Designing a minibinder against a Micromonospora beta/gamma crystallin

Target, a beta/gamma crystallin from Micromonospora (possibly one domain of it): MGAALSTAAALAVATPASAASNYIYNATNLGLGVIHVQDGNYTHGNYDVILPAGRKTTDFWPTAAGYYIGPGYCGYEWTLTGGSWLLTNDNVAPGKHFIPTTRTIQVRVERC

Starting binder: SLEEFIEKIRAKFEEFKEKVSSMSKEEMLEALKEILSELFPEEEEKPLKDFFVEMFKVIMLGEEDDYFFEDMTPQQKLEYFGSNMLYILKSQQ

The predicted pose of the binder on its target:
Amino acid sequence: MGAALSTAAALAVATPASAASNYIYNATNLGLGVIHVQDGNYTHGNYDVILPAGRKTTDFWPTAAGYYIGPGYCGYEWTLTGGSWLLTNDNVAPGKHFIPTTRTIQVRVERC
Amino acid sequence: SLEEFIEKIRAKFEEFKEKVSSMSKEEMLEALKEILSELFPEEEEKPLKDFFVEMFKVIMLGEEDDYFFEDMTPQQKLEYFGSNMLYILKSQQ
Repeated sequence: MGAALSTAAALAVATPASAASNYIYNATNLGLGVIHVQDGNYTHGNYDVILPAGRKTTDFWPTAAGYYIGPGYCGYEWTLTGGSWLLTNDNVAPGKHFIPTTRTIQVRVERC
Repeated sequence: SLEEFIEKIRAKFEEFKEKVSSMSKEEMLEALKEILSELFPEEEEKPLKDFFVEMFKVIMLGEEDDYFFEDMTPQQKLEYFGSNMLYILKSQQ
């Protein structure tokens, strides 16, 4: 029983080197709703899973398509460009936000 | 098979749901860790178990996310945690 499931767990740990990988990093102290694929079907209506604070989507997905900010919150988005984090939006509104799978971002969410 | 594993997870979480309202936060966390050790017994599975523990703390233990968890009972939060966990496991296949 555990052997077959060990393979699945090892894959969650062992696949960082796939070509064209991106990630979303949750730089806030709150959970962040994240979206696996932009296909209009999201497990919790507006997102697929919760990404814990300080975690990256590469902990469980090779790519991610977006994130969700709930009502009453605002976001800041940085994009990884040439090895540096550049602020690309300092007023991310509530709702779903999508990125291409070639873009790696970090997101901070706070009450506003 | 994956389906058999998913059903095992569901059975464990149904048992957990029956008791969760009477548990302290510490008891909830220990119950989860026991379940995860049964589901993921191998040493190389520790990073995944640690991730699910962190997710559980966010969802169940009130580590701050007001817009996800308004007015949820402990049973509803546990169901919500389970659906997050299962999505991740299924999406890795």

All structures and effects described here are computed predictions, with no binding measurements behind them.

What happens when the binder changes from D to Q at position 50, in helix 3? Result: the mutation is predicted to be tolerated, with little change. Both side chains only graze target R55, which may explain why the charge is dispensable. The starting design remains the current lead.

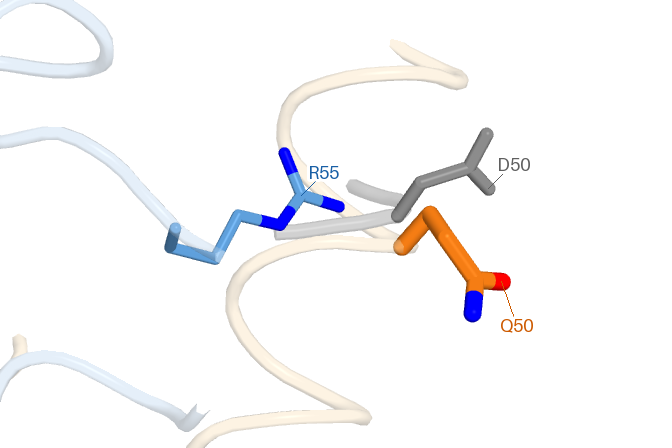
D to Q at position 50 near target R55, with the old side chain gray, the new one orange and target residues blue. In every panel, a dashed line is a polar contact in that particular model; some don't hold up in repeat predictions, and the text doesn't count them.

How does the binder fare with E to D at position 44, P to A at 47 and Y to R at 67? Result: it is predicted to bind much more weakly. Loop residue Y67 lay against target Y68, I69, G70 and Y73, while the other two made little contact. Losing that ring is a plausible cause, but the variant cannot be placed reliably on the target.

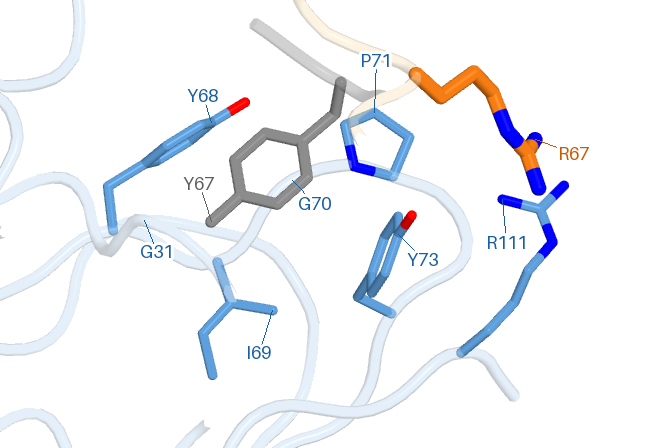
Y to R at position 67, overlaid on the lead's pose, near target Y68, I69, G70 and Y73.

What about D to G at position 66 with Y to H at 87? Result: the calculation disfavors the pair. D66 only brushed target Y73, but Y87, in helix 4, hydrogen-bonded to target H36 and packed against D48, V49 and W61. Histidine may fill that space poorly, though the new pose is uncertain.

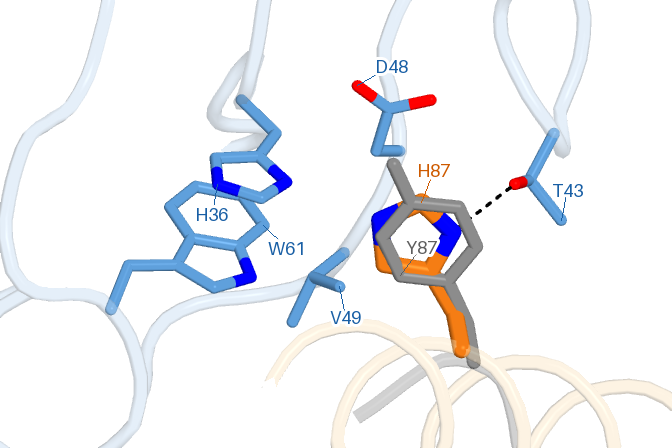
Y to H at position 87, with target H36, D48, V49 and W61.

How do L to F at position 48 and Y to I at 87 compare? Result: they are computed to be highly unfavorable, and no dependable pose emerges. L48 hardly reached the target. Isoleucine lacks the flat ring and hydroxyl of Y87, which could account for the loss.

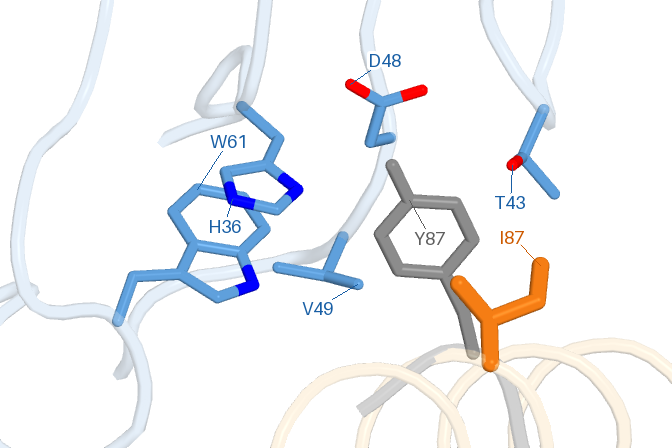
Y to I at position 87, overlaid on the lead's pose, near target H36, V49 and W61.

What follows from Y to I at position 67 with Y to H at 87? Result: the variant is predicted to weaken binding greatly. Two well-packed tyrosines go at once, and with the binding mode unresolved, neither change can be singled out.

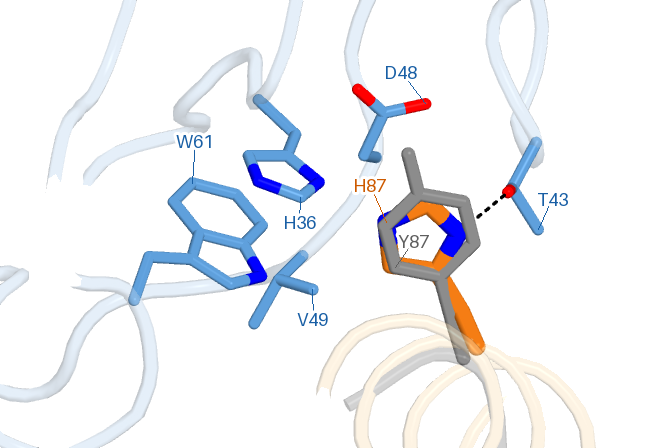
Y to H at position 87, beside target H36, T43, V49 and W61.

What do P to G at position 47, E to Q at 54 and Y to W at 87 do? Result: they are predicted to be severely damaging. P47 had no lasting contact, but glutamine cannot keep the salt bridge from E54 to target R55, and tryptophan may be too bulky for the tyrosine's site. Without a trustworthy pose, both explanations are tentative.

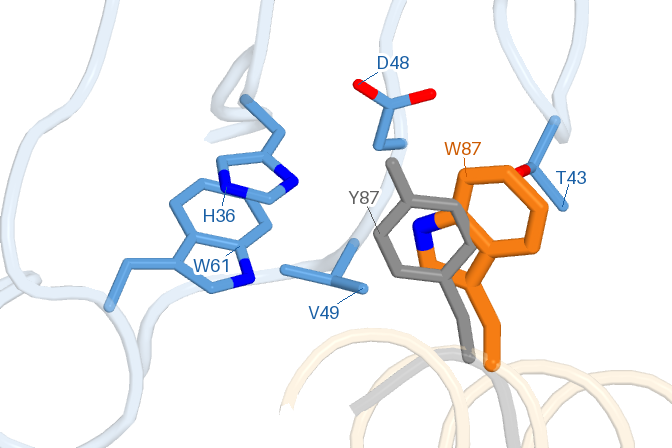
Y to W at position 87, overlaid on the lead's pose, near target H36, V49 and W61.

What is the effect of Y to N at position 80? Result: the binder is predicted to bind more weakly. Y80, in helix 4, packed against target H44, Y47 and I50 and hydrogen-bonded to Y47. The new pose is unclear, but small, polar asparagine probably cannot cover this patch.

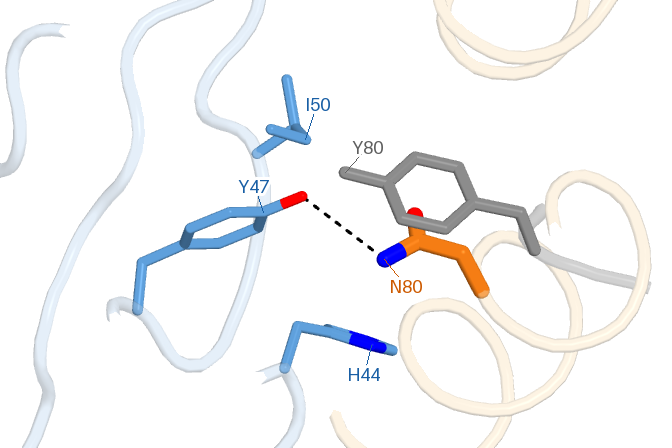
Y to N at position 80, with target H44, Y47 and I50.

What about F to Y at position 69 with Y to F at 80? Result: the calculation favors this variant, which becomes the current lead. Loop residue 69 still rests on target I50. F80 keeps the packing against target H44, Y47 and I50 without the hydrogen bond, suggesting that the ring matters more than the hydroxyl. Elsewhere, binder Y87 reaches target T43, while binder N84 loses its hydrogen bond to target H44. These shifts do not clearly explain the gain.

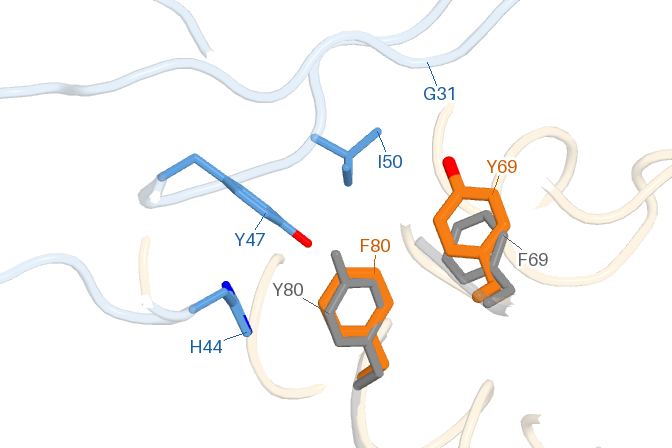
F to Y at position 69 and Y to F at 80, with target H44, Y47 and I50.

How does the current lead respond to F to P at position 51, M to N at 55 and N to R at 84? Result: it is predicted to bind far more weakly, with no reliable pose. F51 covered target P52, R55, D59 and F60, and N84 hydrogen-bonded to the backbone of target I50; M55 made only slight contact. Proline removes the ring and may disrupt helix 3, while arginine may crowd the asparagine's site.

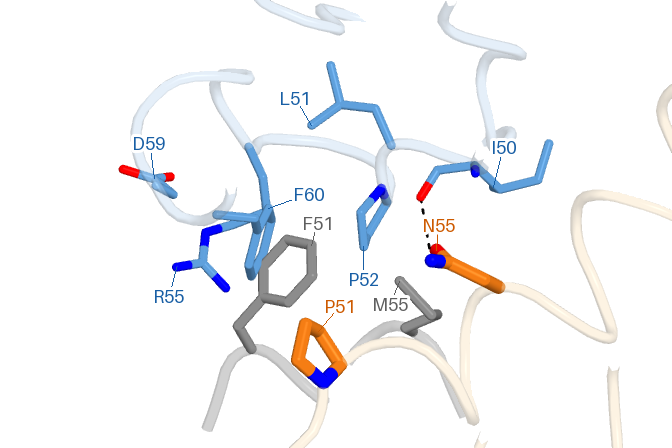
F to P at position 51 and M to N at 55, with target I50, P52, R55 and F60.

What comes of F to M at position 51, V to M at 58 and F to Q at 68? Result: the calculation strongly disfavors them and cannot settle on a pose. V58 touched target P52, and loop residue F68 lay against target G33, Y47, I50 and Y68. Trading two packed rings for flexible side chains probably loosens the fit.

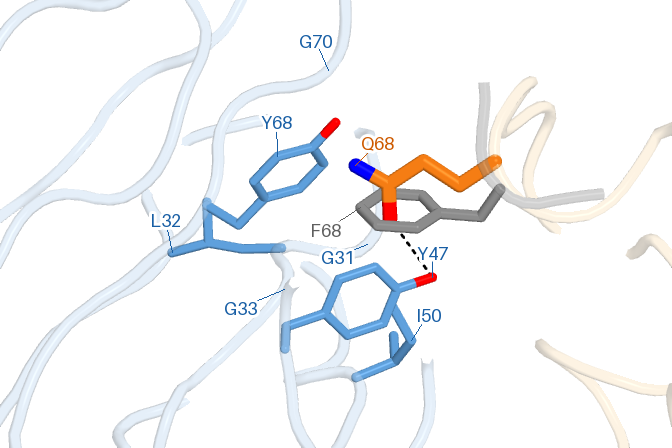
F to Q at position 68, with target G33, Y47, I50 and Y68.

What does I to L at position 88 do? Result: this single mutation is predicted to be very damaging. I88, in helix 4, sat against target V49 and F60. Leucine is equally large and hydrophobic but branches differently, so shape may be decisive, though the variant's pose is uncertain.

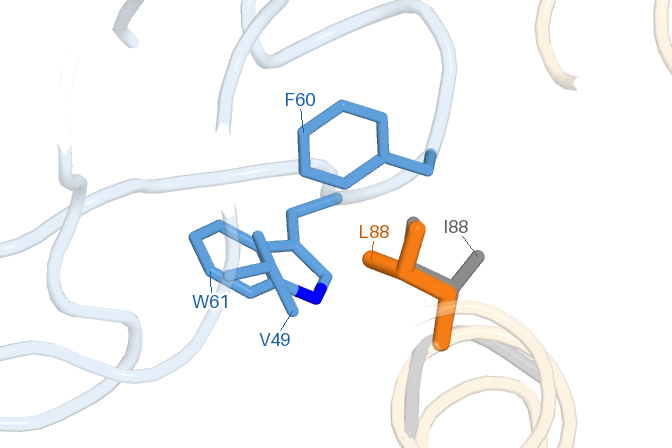
I to L at position 88, overlaid on the lead's pose, near target V49, F60 and W61.

How about Y to W at position 67, N to R at 84 and Q to W at 92? Result: the combination is computed to be very unfavorable. All three original residues hydrogen-bonded to the target backbone, at Y68, I50 and F60 respectively. Larger replacements may not fit, but there is no credible pose to show which is responsible.

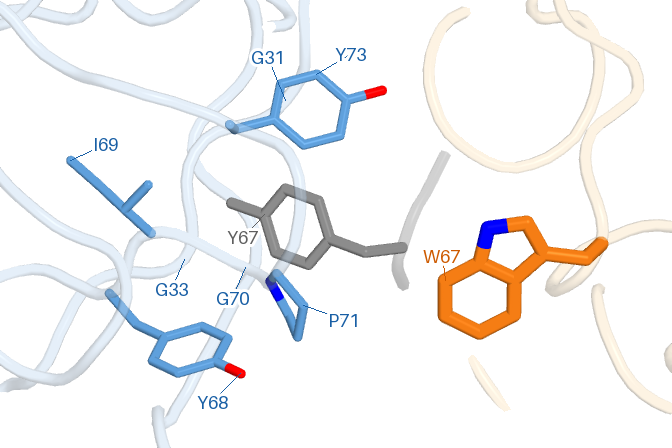
Y to W at position 67, overlaid on the lead's pose, near target Y68, G70 and Y73.

What happens with Y to Q at position 67? Result: it is predicted to strengthen binding, and the variant becomes the current lead. Glutamine gives up the tyrosine's hydrogen bond to target Y68 and much of its packing, but bonds to the backbone of target G31 and G70 and still touches Y73. The backbone of binder D66 also gains a hydrogen bond to Y73. A slim amide seems to suit these glycines, so the earlier losses involving R, I and W here need not mean that tyrosine is required.

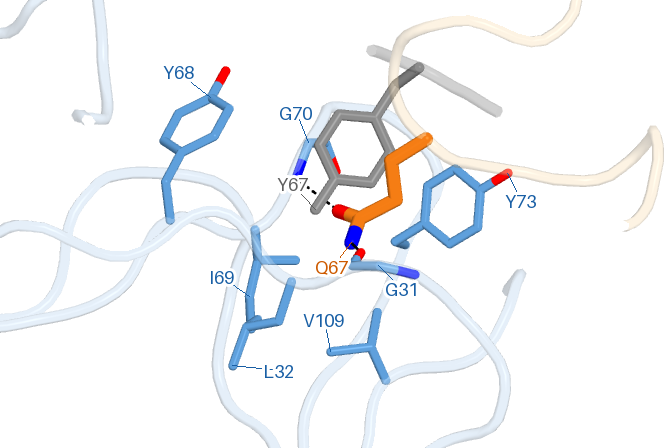
Y to Q at position 67, with target G31, G70 and Y73.

What do E to A at position 30, F to Y at 68 and Q to A at 92 bring? Result: they are predicted to be advantageous, giving a new current lead. Binder Y68 keeps the ring's packing, adds target L32, and hydrogen-bonds to the backbone of target G33 and Y68. A92 exchanges the bond to target F60 for packing on L11, and position 30 makes no stable contact either way. Binder D65 and Q67 also reach target R111 and V109, respectively. The added hydroxyl is a plausible contributor, but its effect is not isolated.

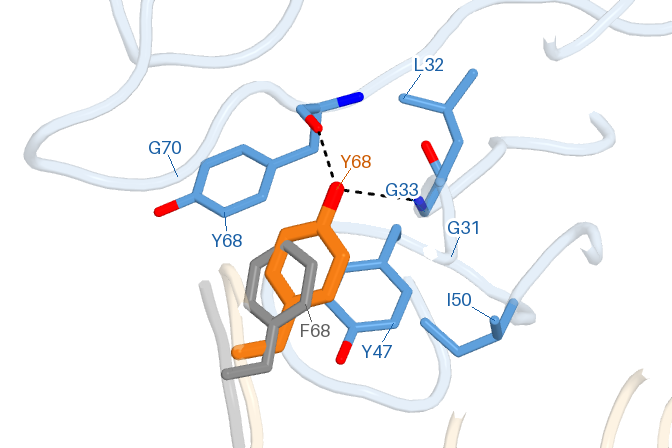
F to Y at position 68, with target L32, G33, Y47, I50 and Y68.

What about N to Q at position 84 with S to T at 91? Result: the pair is predicted to weaken binding substantially. Both helix 4 residues keep their hydrogen bonds, to target I50 and W61, and add packing on H44 and H36, respectively. Yet the binder loses contact with target R111, V109 and T43. The extra bulk may push the rest of the interface out of position.

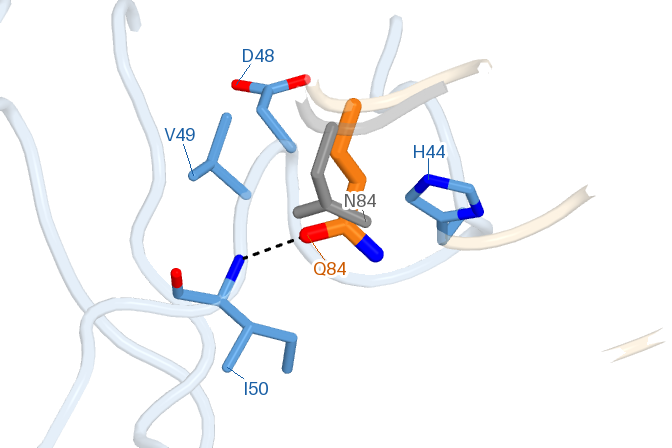
N to Q at position 84, with target H44, V49 and I50.

How does the binder fare with V to G at position 58, F to Q at 80 and S to E at 83? Result: it is predicted to bind much more weakly, and its placement is doubtful. In the current lead, V58 touches target G31, F80 covers H44, Y47 and I50, and S83 hydrogen-bonds to H44. Losing the ring at 80 may hurt, as it appeared to with asparagine, though the other mutations could contribute.

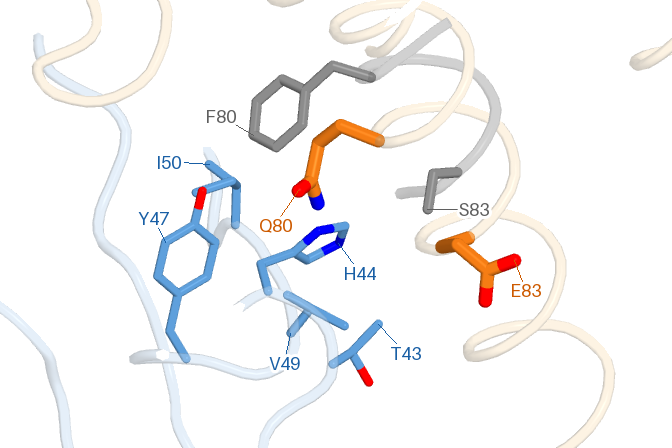
F to Q at position 80 and S to E at 83, with target H44, Y47 and I50.

The best design carries A30, Q67, Y68, Y69, F80 and A92. It has a confidently modelled interface and is predicted to bind much more tightly than the starting binder.

Final binder: SLEEFIEKIRAKFEEFKEKVSSMSKEEMLAALKEILSELFPEEEEKPLKDFFVEMFKVIMLGEEDDQYYEDMTPQQKLEFFGSNMLYILKSAQ

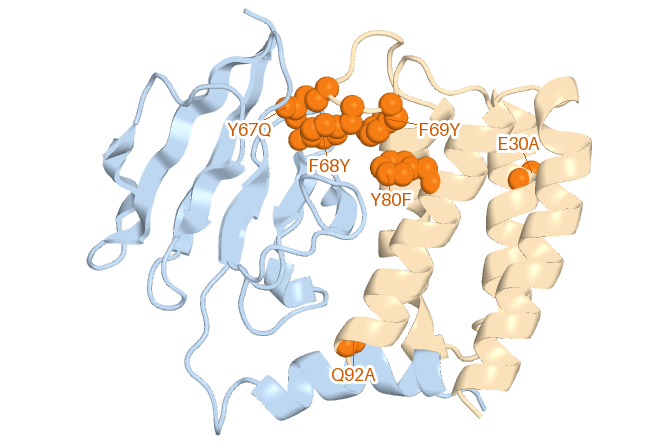
The final complex, with the target pale blue, the binder pale orange and side chains that differ from the start as orange spheres.

For this target, the predictions favor aromatic rings at binder positions 68, 69 and 80 around target I50, with Q67 and the hydroxyl of binder Y68 available to bond to the target backbone. On helix 4, they favor isoleucine at 88 against target V49 and F60, compact polar residues at 83, 84 and 91, and tyrosine at 87 against target W61. On helix 3, they favor keeping F51 against target P52 and F60, and E54 paired with R55. Apart from positions 67, 80 and 88, these preferences rest on combined mutations. The predictions argue against a small polar residue at 80, leucine at 88, and enlarging 84 and 91 together, even when that adds local contacts.